Client: The target is the PTS lactose/cellobiose transporter subunit IIA from Bombilactobacillus mellis: MDNKLITETAMKIIVHAGNARSLFHEIVKNNKQMDQELIINKIKEAEDELLKAHNIQTKLLQTEANGDKIVMTLLLSHAQDTLTEATMEEYVTKLFFNNREKIQ

The starting nanobody, numbered sequentially along the chain like the target, is: QVKLQESGGGLVQPGESLTLSCAVSVRNLILFTLGWYRQAPGKQREMVASIDDGGNTNYLDSVKGRFTVSRDNTKNTVKLQMNSLKPEDTAIYYCNAVQKFVRGEDVYWGQGTQVTVSS

Folding the sequences together gives this model.
Amino acid sequence: MDNKLITETAMKIIVHAGNARSLFHEIVKNNKQMDQELIINKIKEAEDELLKAHNIQTKLLQTEANGDKIVMTLLLSHAQDTLTEATMEEYVTKLFFNNREKIQ
Amino acid sequence: QVKLQESGGGLVQPGESLTLSCAVSVRNLILFTLGWYRQAPGKQREMVASIDDGGNTNYLDSVKGRFTVSRDNTKNTVKLQMNSLKPEDTAIYYCNAVQKFVRGEDVYWGQGTQVTVSS
Repeated sequence: MDNKLITETAMKIIVHAGNARSLFHEIVKNNKQMDQELIINKIKEAEDELLKAHNIQTKLLQTEANGDKIVMTLLLSHAQDTLTEATMEEYVTKLFFNNREKIQ
Repeated sequence: QVKLQESGGGLVQPGESLTLSCAVSVRNLILFTLGWYRQAPGKQREMVASIDDGGNTNYLDSVKGRFTVSRDNTKNTVKLQMNSLKPEDTAIYYCNAVQKFVRGEDVYWGQGTQVTVSS
């Protein structure tokens, strides 16, 4: 996989994962001003962005598994970090909605 | 921690009705798929009814037209209206909640409530 393609792929992951992270942040921060339908739709939008980032990552893993070498760059490493953060934000967002009580 | 508590089970005559209710202990129910399962003695647990976050329902063929699942996201409850009960409906009924993620899901179960339809 050449350097140009690695950079383009990393940037796509960063954009989609970043979009998902921003949407999850908006939901947790602003949920009191949102009706239930809006929350559901925003979650679906965030998860669609997260799925796009995951699909790109899966394609990279399949490319390497098929024998093509992938050089790990700093940008690609940052892409992986961003995707992990967005995945954790999905979990944190849903944990927020799961918890009825925060006080002992 | 997501907790589910069923109520409304009991002993009834054939042809009678029961309403099962399940309280789901969460801040907000809107992101869950909810359902009712049952397990008769010596049989495998089977899905009876489900209702997703958009209100779409699905039913076991043998209960269609007799059972109705509904949800109330303001009271954090899911209900199963059971009409025209038959001895074959005798089982422990379990409330179920599914929280889906892009990659994976979490599944939560209640402890069950007994429904007995005398023969």

Consultant: Every structure and every effect on binding discussed here is a computer prediction, not a measurement.

Client: What does R103M do? In the binder's CDR3, R103 lies against the target's H54 and hydrogen-bonds to it.

Consultant: The modelled interface holds about level, so the starting design remains the running best. Methionine keeps the contact with H54 without the hydrogen bond, and binder R27 gains a salt bridge to target E101. The bond to H54 seems dispensable.

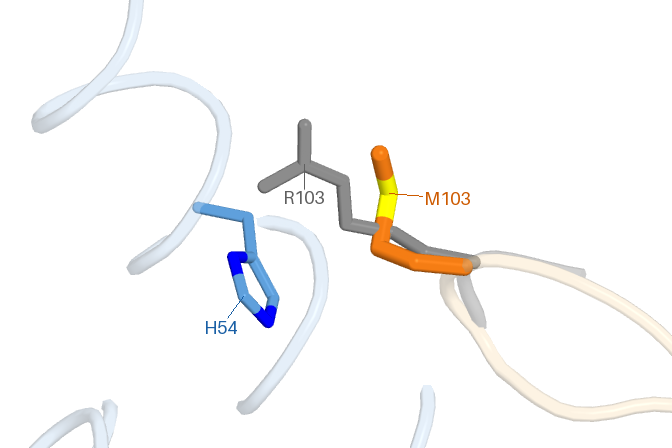
R103M beside target H54, with the old side chain in gray, the new one in orange and target residues in blue. These views use one predicted model apiece and draw its polar contacts as dashes; the text counts only contacts that most of the models share.

Client: And L31D? This CDR1 leucine rests on the target's I40, I43 and F97.

Consultant: The modelled interface deteriorates sharply, and no reliable binding pose emerges. With the loop seated this way, aspartate would probably press a charge into a hydrophobic patch, shedding water with little compensation.

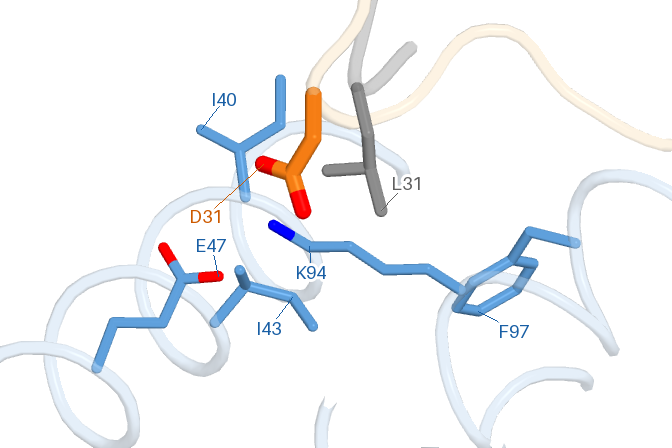
L31D overlaid on the earlier design's pose, with target I40, I43, E47, K94 and F97.

Client: What if R103, the partner of target H54, is mutated by R103N?

Consultant: That candidate's modelled interface deteriorates severely, leaving its placement uncertain. Since methionine is tolerated, the lost charge is an unlikely cause. Asparagine may be too short to lie along the histidine ring.

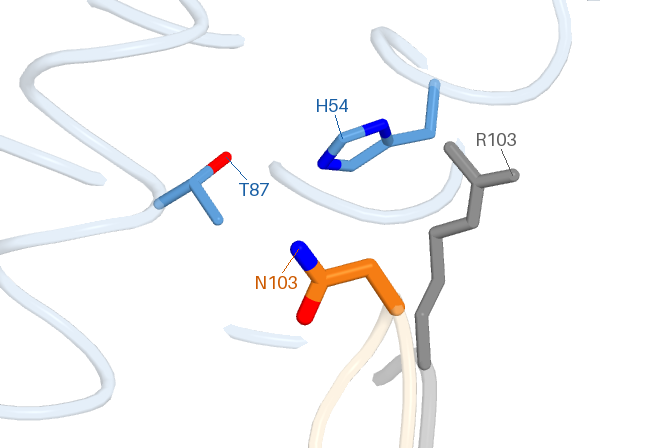
R103N with target H54 and T87.

Client: How about V102K? The CDR3 valine nestles among target E47, L50, L51 and E90, and its backbone hydrogen-bonds to E90.

Consultant: A large deterioration follows in the modelled interface, with no trustworthy pose. The glutamates might look inviting for lysine, but a long, charged side chain probably fits poorly against the leucines.

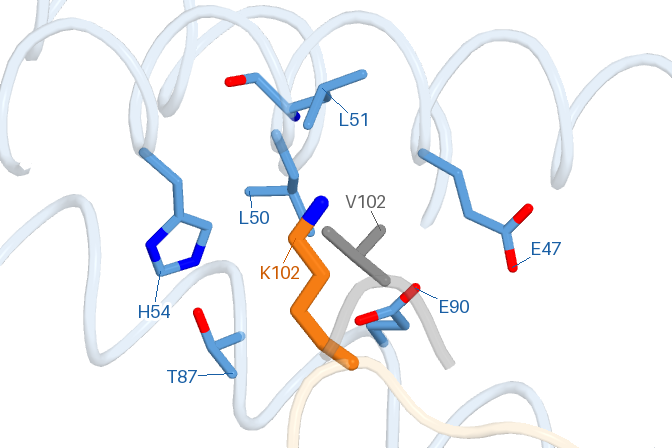
V102K with target E47, L50, L51, H54, T87 and E90.

Client: What does V102L make of that same site by target E47, L50, L51 and E90?

Consultant: The modelled interface deteriorates. Leucine keeps L50 and the backbone bond to E90, but trades E47 and L51 for target H54 and T87, while binder R103 stops resting on H54. New contacts elsewhere do not make up for it. The site appears to select for valine's compact shape as well as its hydrophobicity.

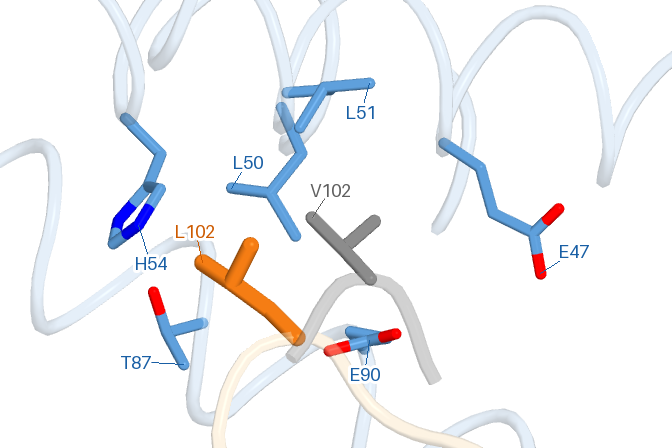
V102L with target E47, L50, L51, H54, T87 and E90.

Client: What happens with I30V, in CDR1? The isoleucine contacts target Q36, I39 and I40.

Consultant: The modelled interface improves, and this candidate becomes the running best. Valine keeps only I40, but binder N28 gains a hydrogen bond to target Q36 and a backbone bond to N98. Binder V2 and V26 meanwhile leave N98. Perhaps the smaller side chain lets the loop settle differently, since its own contacts do not explain the gain.

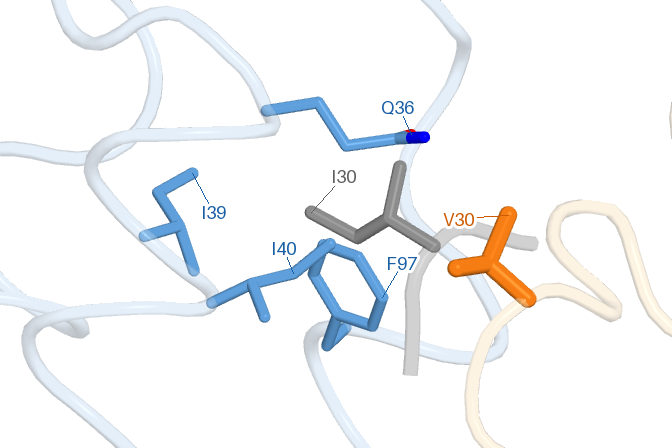
I30V with target Q36, I39, I40 and F97.

Client: With V30 in place, what about F32K? This CDR1 phenylalanine leans on target N98.

Consultant: Here the modelled interface deteriorates greatly, and the binder finds no dependable position. The ring may support the binder's own loops as well as meeting N98, a job that flexible, charged lysine would do poorly.

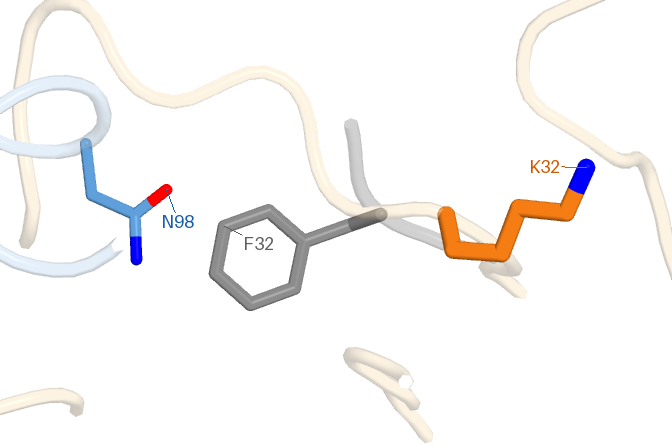
F32K overlaid on the earlier design's pose, with target N98.

Client: And F32Y, at that same contact with target N98?

Consultant: Again the modelled interface deteriorates sharply. Tyrosine still touches N98, though binder N28 swaps its hydrogen bond to target Q36 for one to the backbone of F97, and R27 loses contact with target E101. These shifts hardly account for so large an effect. There may be no room for the added hydroxyl.

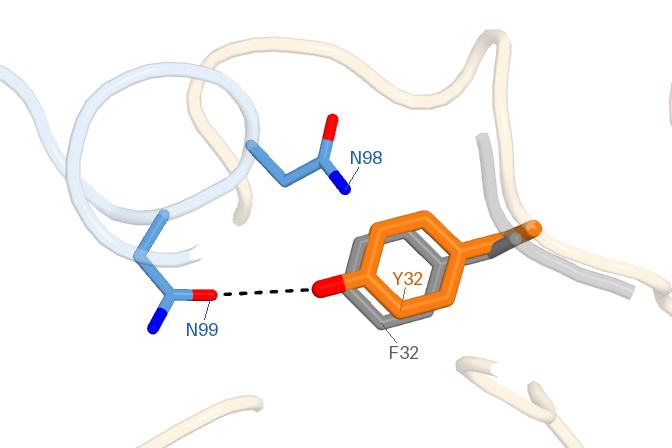
F32Y with target N98 and N99.

Client: How does Q99P fare? In CDR3, Q99 touches target K94 and hydrogen-bonds to N98.

Consultant: The deterioration of the modelled interface is severe, and no convincing pose remains. Proline cannot make that side-chain bond, and it restricts the backbone just ahead of the binder's contact run from K100 to R103. Either could be responsible.

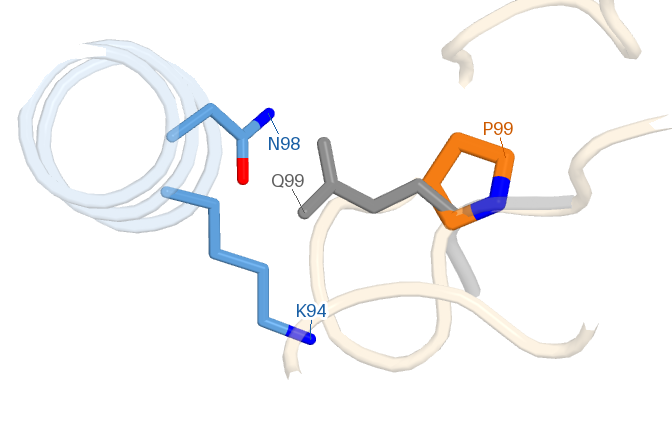
Q99P overlaid on the earlier design's pose, with target K94 and N98.

Client: What about N28I? This CDR1 asparagine hydrogen-bonds to target Q36, touches F97 and N98, and shares a backbone bond with N98.

Consultant: It improves the modelled interface and joins I30V in the running best. Isoleucine sits against target Q36, I39, I40 and F97, with its backbone now bonded to F97. Covering that largely hydrophobic patch is probably worth more than the asparagine's polar bond. Around it, binder V2 and V26 return to target N98, and L31 leaves F97.

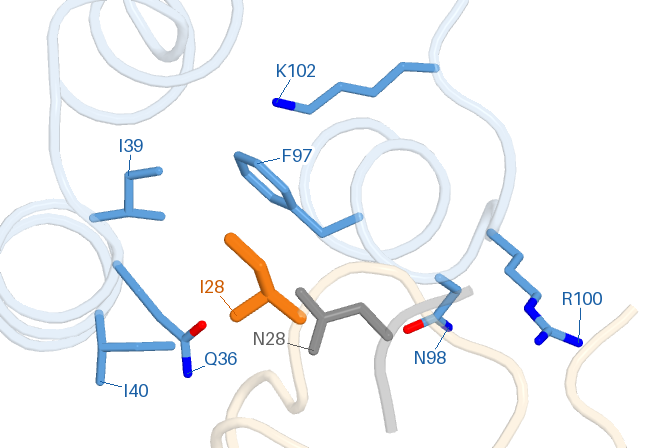
N28I with target Q36, I39, I40, F97, N98, R100 and K102.

Client: Binder L31 now lies against target K44 and E47. What does L31G do?

Consultant: The modelled interface is essentially unchanged in quality, and the running best stands. Glycine makes no lasting contact, binder V30 loses target I40, and R27 gains a hydrogen bond to target N31 while leaving F96. Leucine apparently contributes little between these charged neighbours.

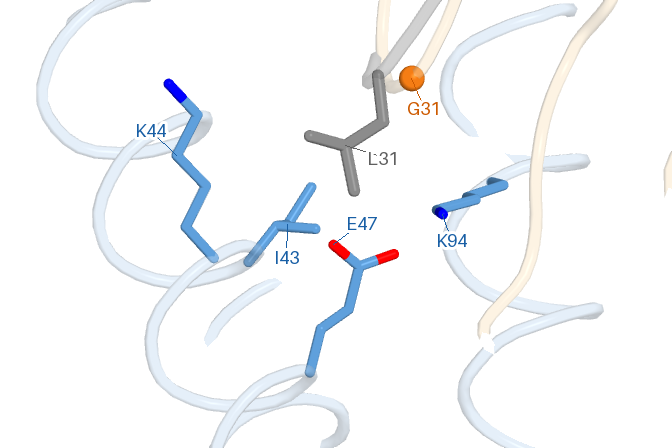
L31G with target I43, K44, E47 and K94.

Client: And L31D on this background, where the leucine touches target K44 and E47?

Consultant: This time the modelled interface improves, so D31 is carried forward. Aspartate forms salt bridges with target K44 and K94, despite the like charge of E47 nearby. The surrounding shifts match those with glycine, which points to the salt bridges as the gain. The same mutation was very costly when position 31 faced hydrophobic residues. With V30 and I28 present it faces lysines, which likely explains the reversal.

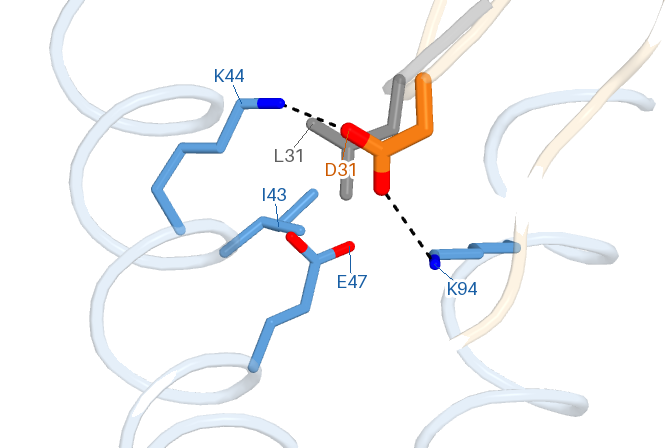
L31D with target I43, K44, E47 and K94.

Client: What comes of Y108V? This CDR3 tyrosine only grazes target N98.

Consultant: The modelled interface deteriorates. Valine has no persistent contact with the target, and binder D31 and D53 both lose their salt bridges to target K44. As those changes occur away from the mutation, the tyrosine may help indirectly, by bracing the binder's loops.

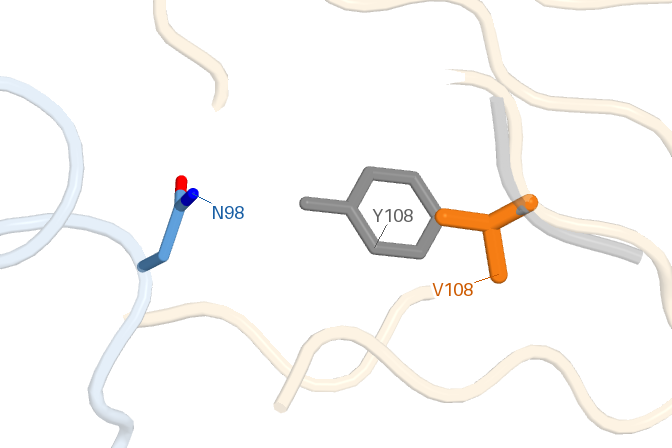
Y108V with target N98.

Client: And D31H? The binder's aspartate pairs with target K44 and K94, close to E47.

Consultant: With histidine, the modelled interface deteriorates. It hydrogen-bonds to E47 and K94, but the salt bridges at position 31 disappear, as does the one from binder D53 to K44. A mostly neutral ring seems a poor substitute for a negative charge between lysines.

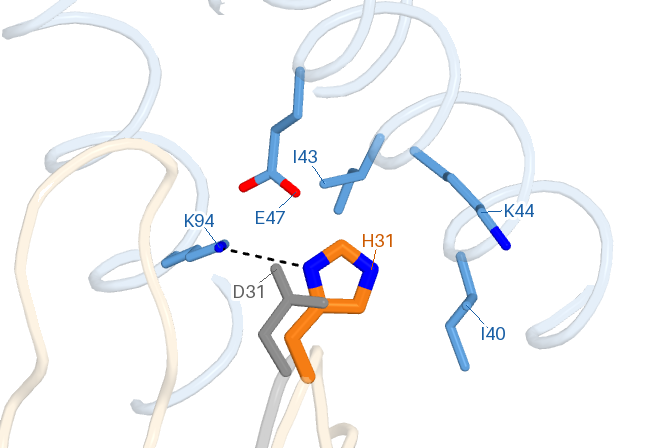
D31H with target I40, I43, K44, E47 and K94.

Client: What about K100F? This CDR3 lysine meets the target through a backbone hydrogen bond to K94.

Consultant: The modelled interface deteriorates markedly, although that bond survives and the other contacts stay as they are. The contacts offer no explanation. A side chain can evidently matter without touching the target, possibly through loop shape or overall charge.

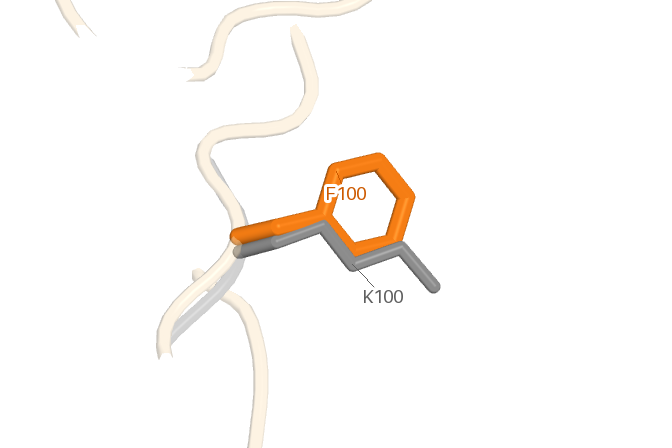
K100F, with no target residue near enough to be drawn.

Client: How does F101D come out? The CDR3 ring lies across target E90, Y91 and K94.

Consultant: It brings a steep deterioration of the modelled interface, with no credible pose. Aspartate gives up the broad surface that covers Y91 and the flanking side chains, and it would probably be repelled by E90, even with K94 close by.

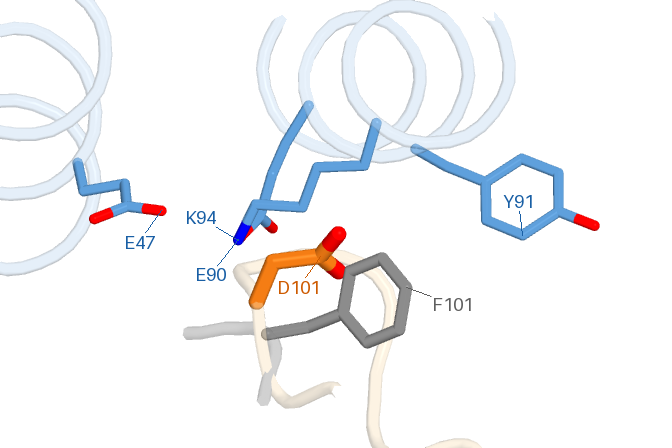
F101D overlaid on the earlier design's pose, with target E47, E90, Y91 and K94.

Client: Binder V30 now contacts target I43, K94 and F97. What does V30I do?

Consultant: The modelled interface neither improves nor deteriorates appreciably, so V30 stays. Isoleucine touches the same residues. Valine's earlier advantage seems to depend on the loop's former arrangement, since either side chain suits the present site.

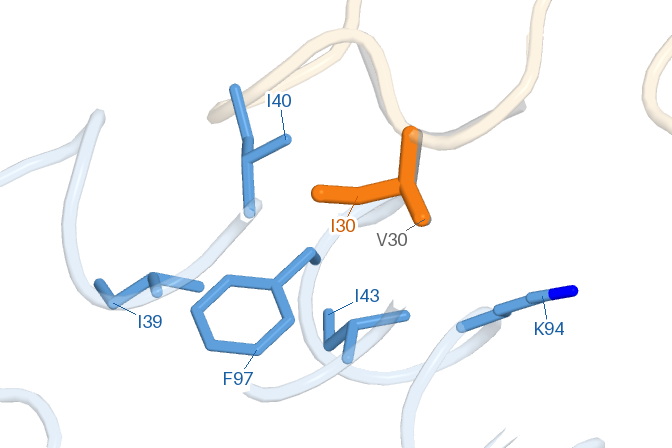
V30I with target I39, I40, I43, K94 and F97.

Client: And R103Q? In the running best, the arginine rests on target H54 without a hydrogen bond.

Consultant: The modelled interface comes out much the same, and R103 is kept. Glutamine retains the contact and adds a hydrogen bond to H54, to no clear benefit. With methionine tolerated earlier and asparagine not, reach appears to count for more here than charge or hydrogen bonding.

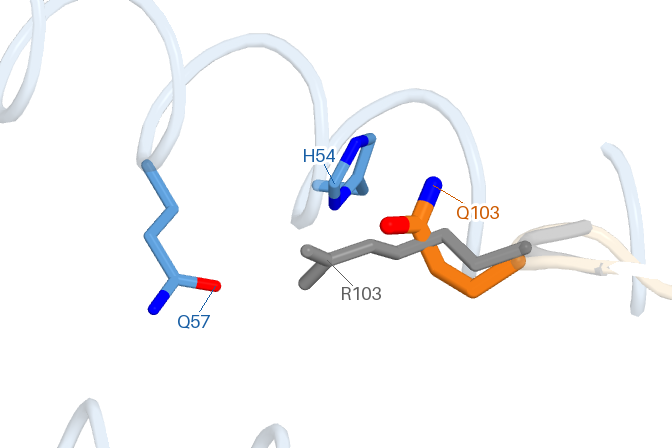
R103Q with target H54 and Q57.

Client: What about F101I, at the binder ring that spans target E90, Y91 and K94?

Consultant: The modelled interface deteriorates. Isoleucine holds only Y91, and neighbouring binder V102 slips away from target E47, L50 and L51 toward T87. Binder D31 also ends up near the like charge of E90. The ring probably both covers its own site and positions V102, which a smaller hydrophobic group cannot fully do.

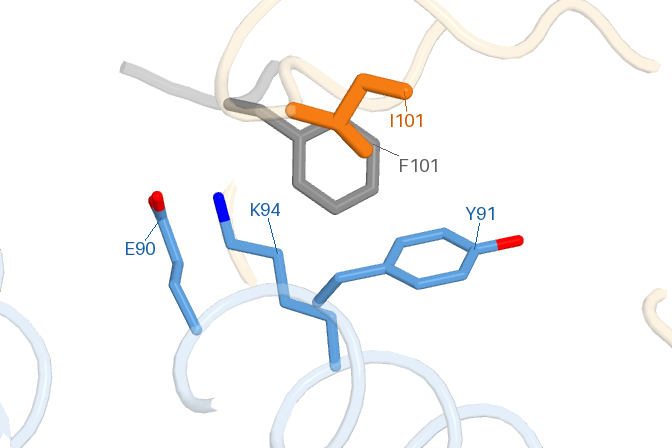
F101I with target E90, Y91 and K94.

Client: Which design is best overall?

Consultant: The one carrying N28I+I30V+L31D, all in CDR1. Its modelled interface is greatly improved over the start and is predicted with confidence. Its sequence is: QVKLQESGGGLVQPGESLTLSCAVSVRILVDFTLGWYRQAPGKQREMVASIDDGGNTNYLDSVKGRFTVSRDNTKNTVKLQMNSLKPEDTAIYYCNAVQKFVRGEDVYWGQGTQVTVSS

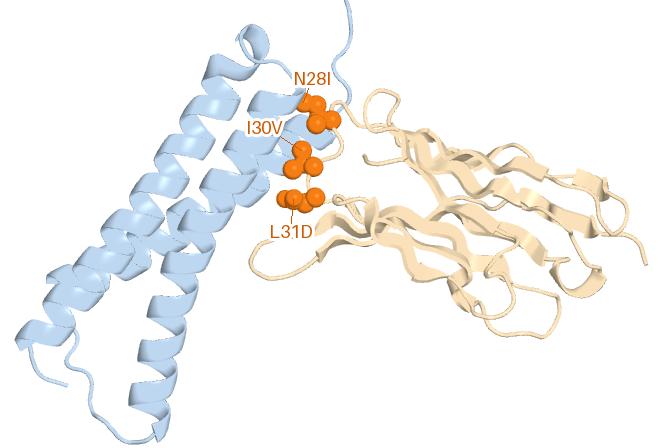
The whole final complex, with the target in pale blue, the binder in pale orange and the side chains that differ from the start as orange spheres.

Client: So what does this target want from a binder?

Consultant: The predictions favor a CDR1 that matches hydrophobic and charged patches separately. Isoleucine at binder position 28 covers target I39, I40 and F97, and valine or isoleucine at 30 meets I43 and F97. Aspartate at 31 pairs with target K44 and K94, but is favored only once the loop presents it to those lysines. Binder R27 and I28 make backbone bonds to target F97, and D53 in CDR2 also pairs with K44.

In CDR3, the predictions favor phenylalanine at 101 across target E90, Y91 and K94, a compact valine at 102 against L50 and L51, and a long side chain at 103 along H54, whether arginine, methionine or glutamine. Binder Q99 hydrogen-bonds to target N98, while the backbones of K100 and V102 bond to target K94 and E90.

They disfavor charges placed on the hydrophobic contacts, a smaller residue at binder position 101, a larger one at 102, asparagine at 103 and proline at 99. They also favor keeping binder F32, K100 and Y108, whose modest contacts with the target understate how much the modelled interface loses with the replacements tried.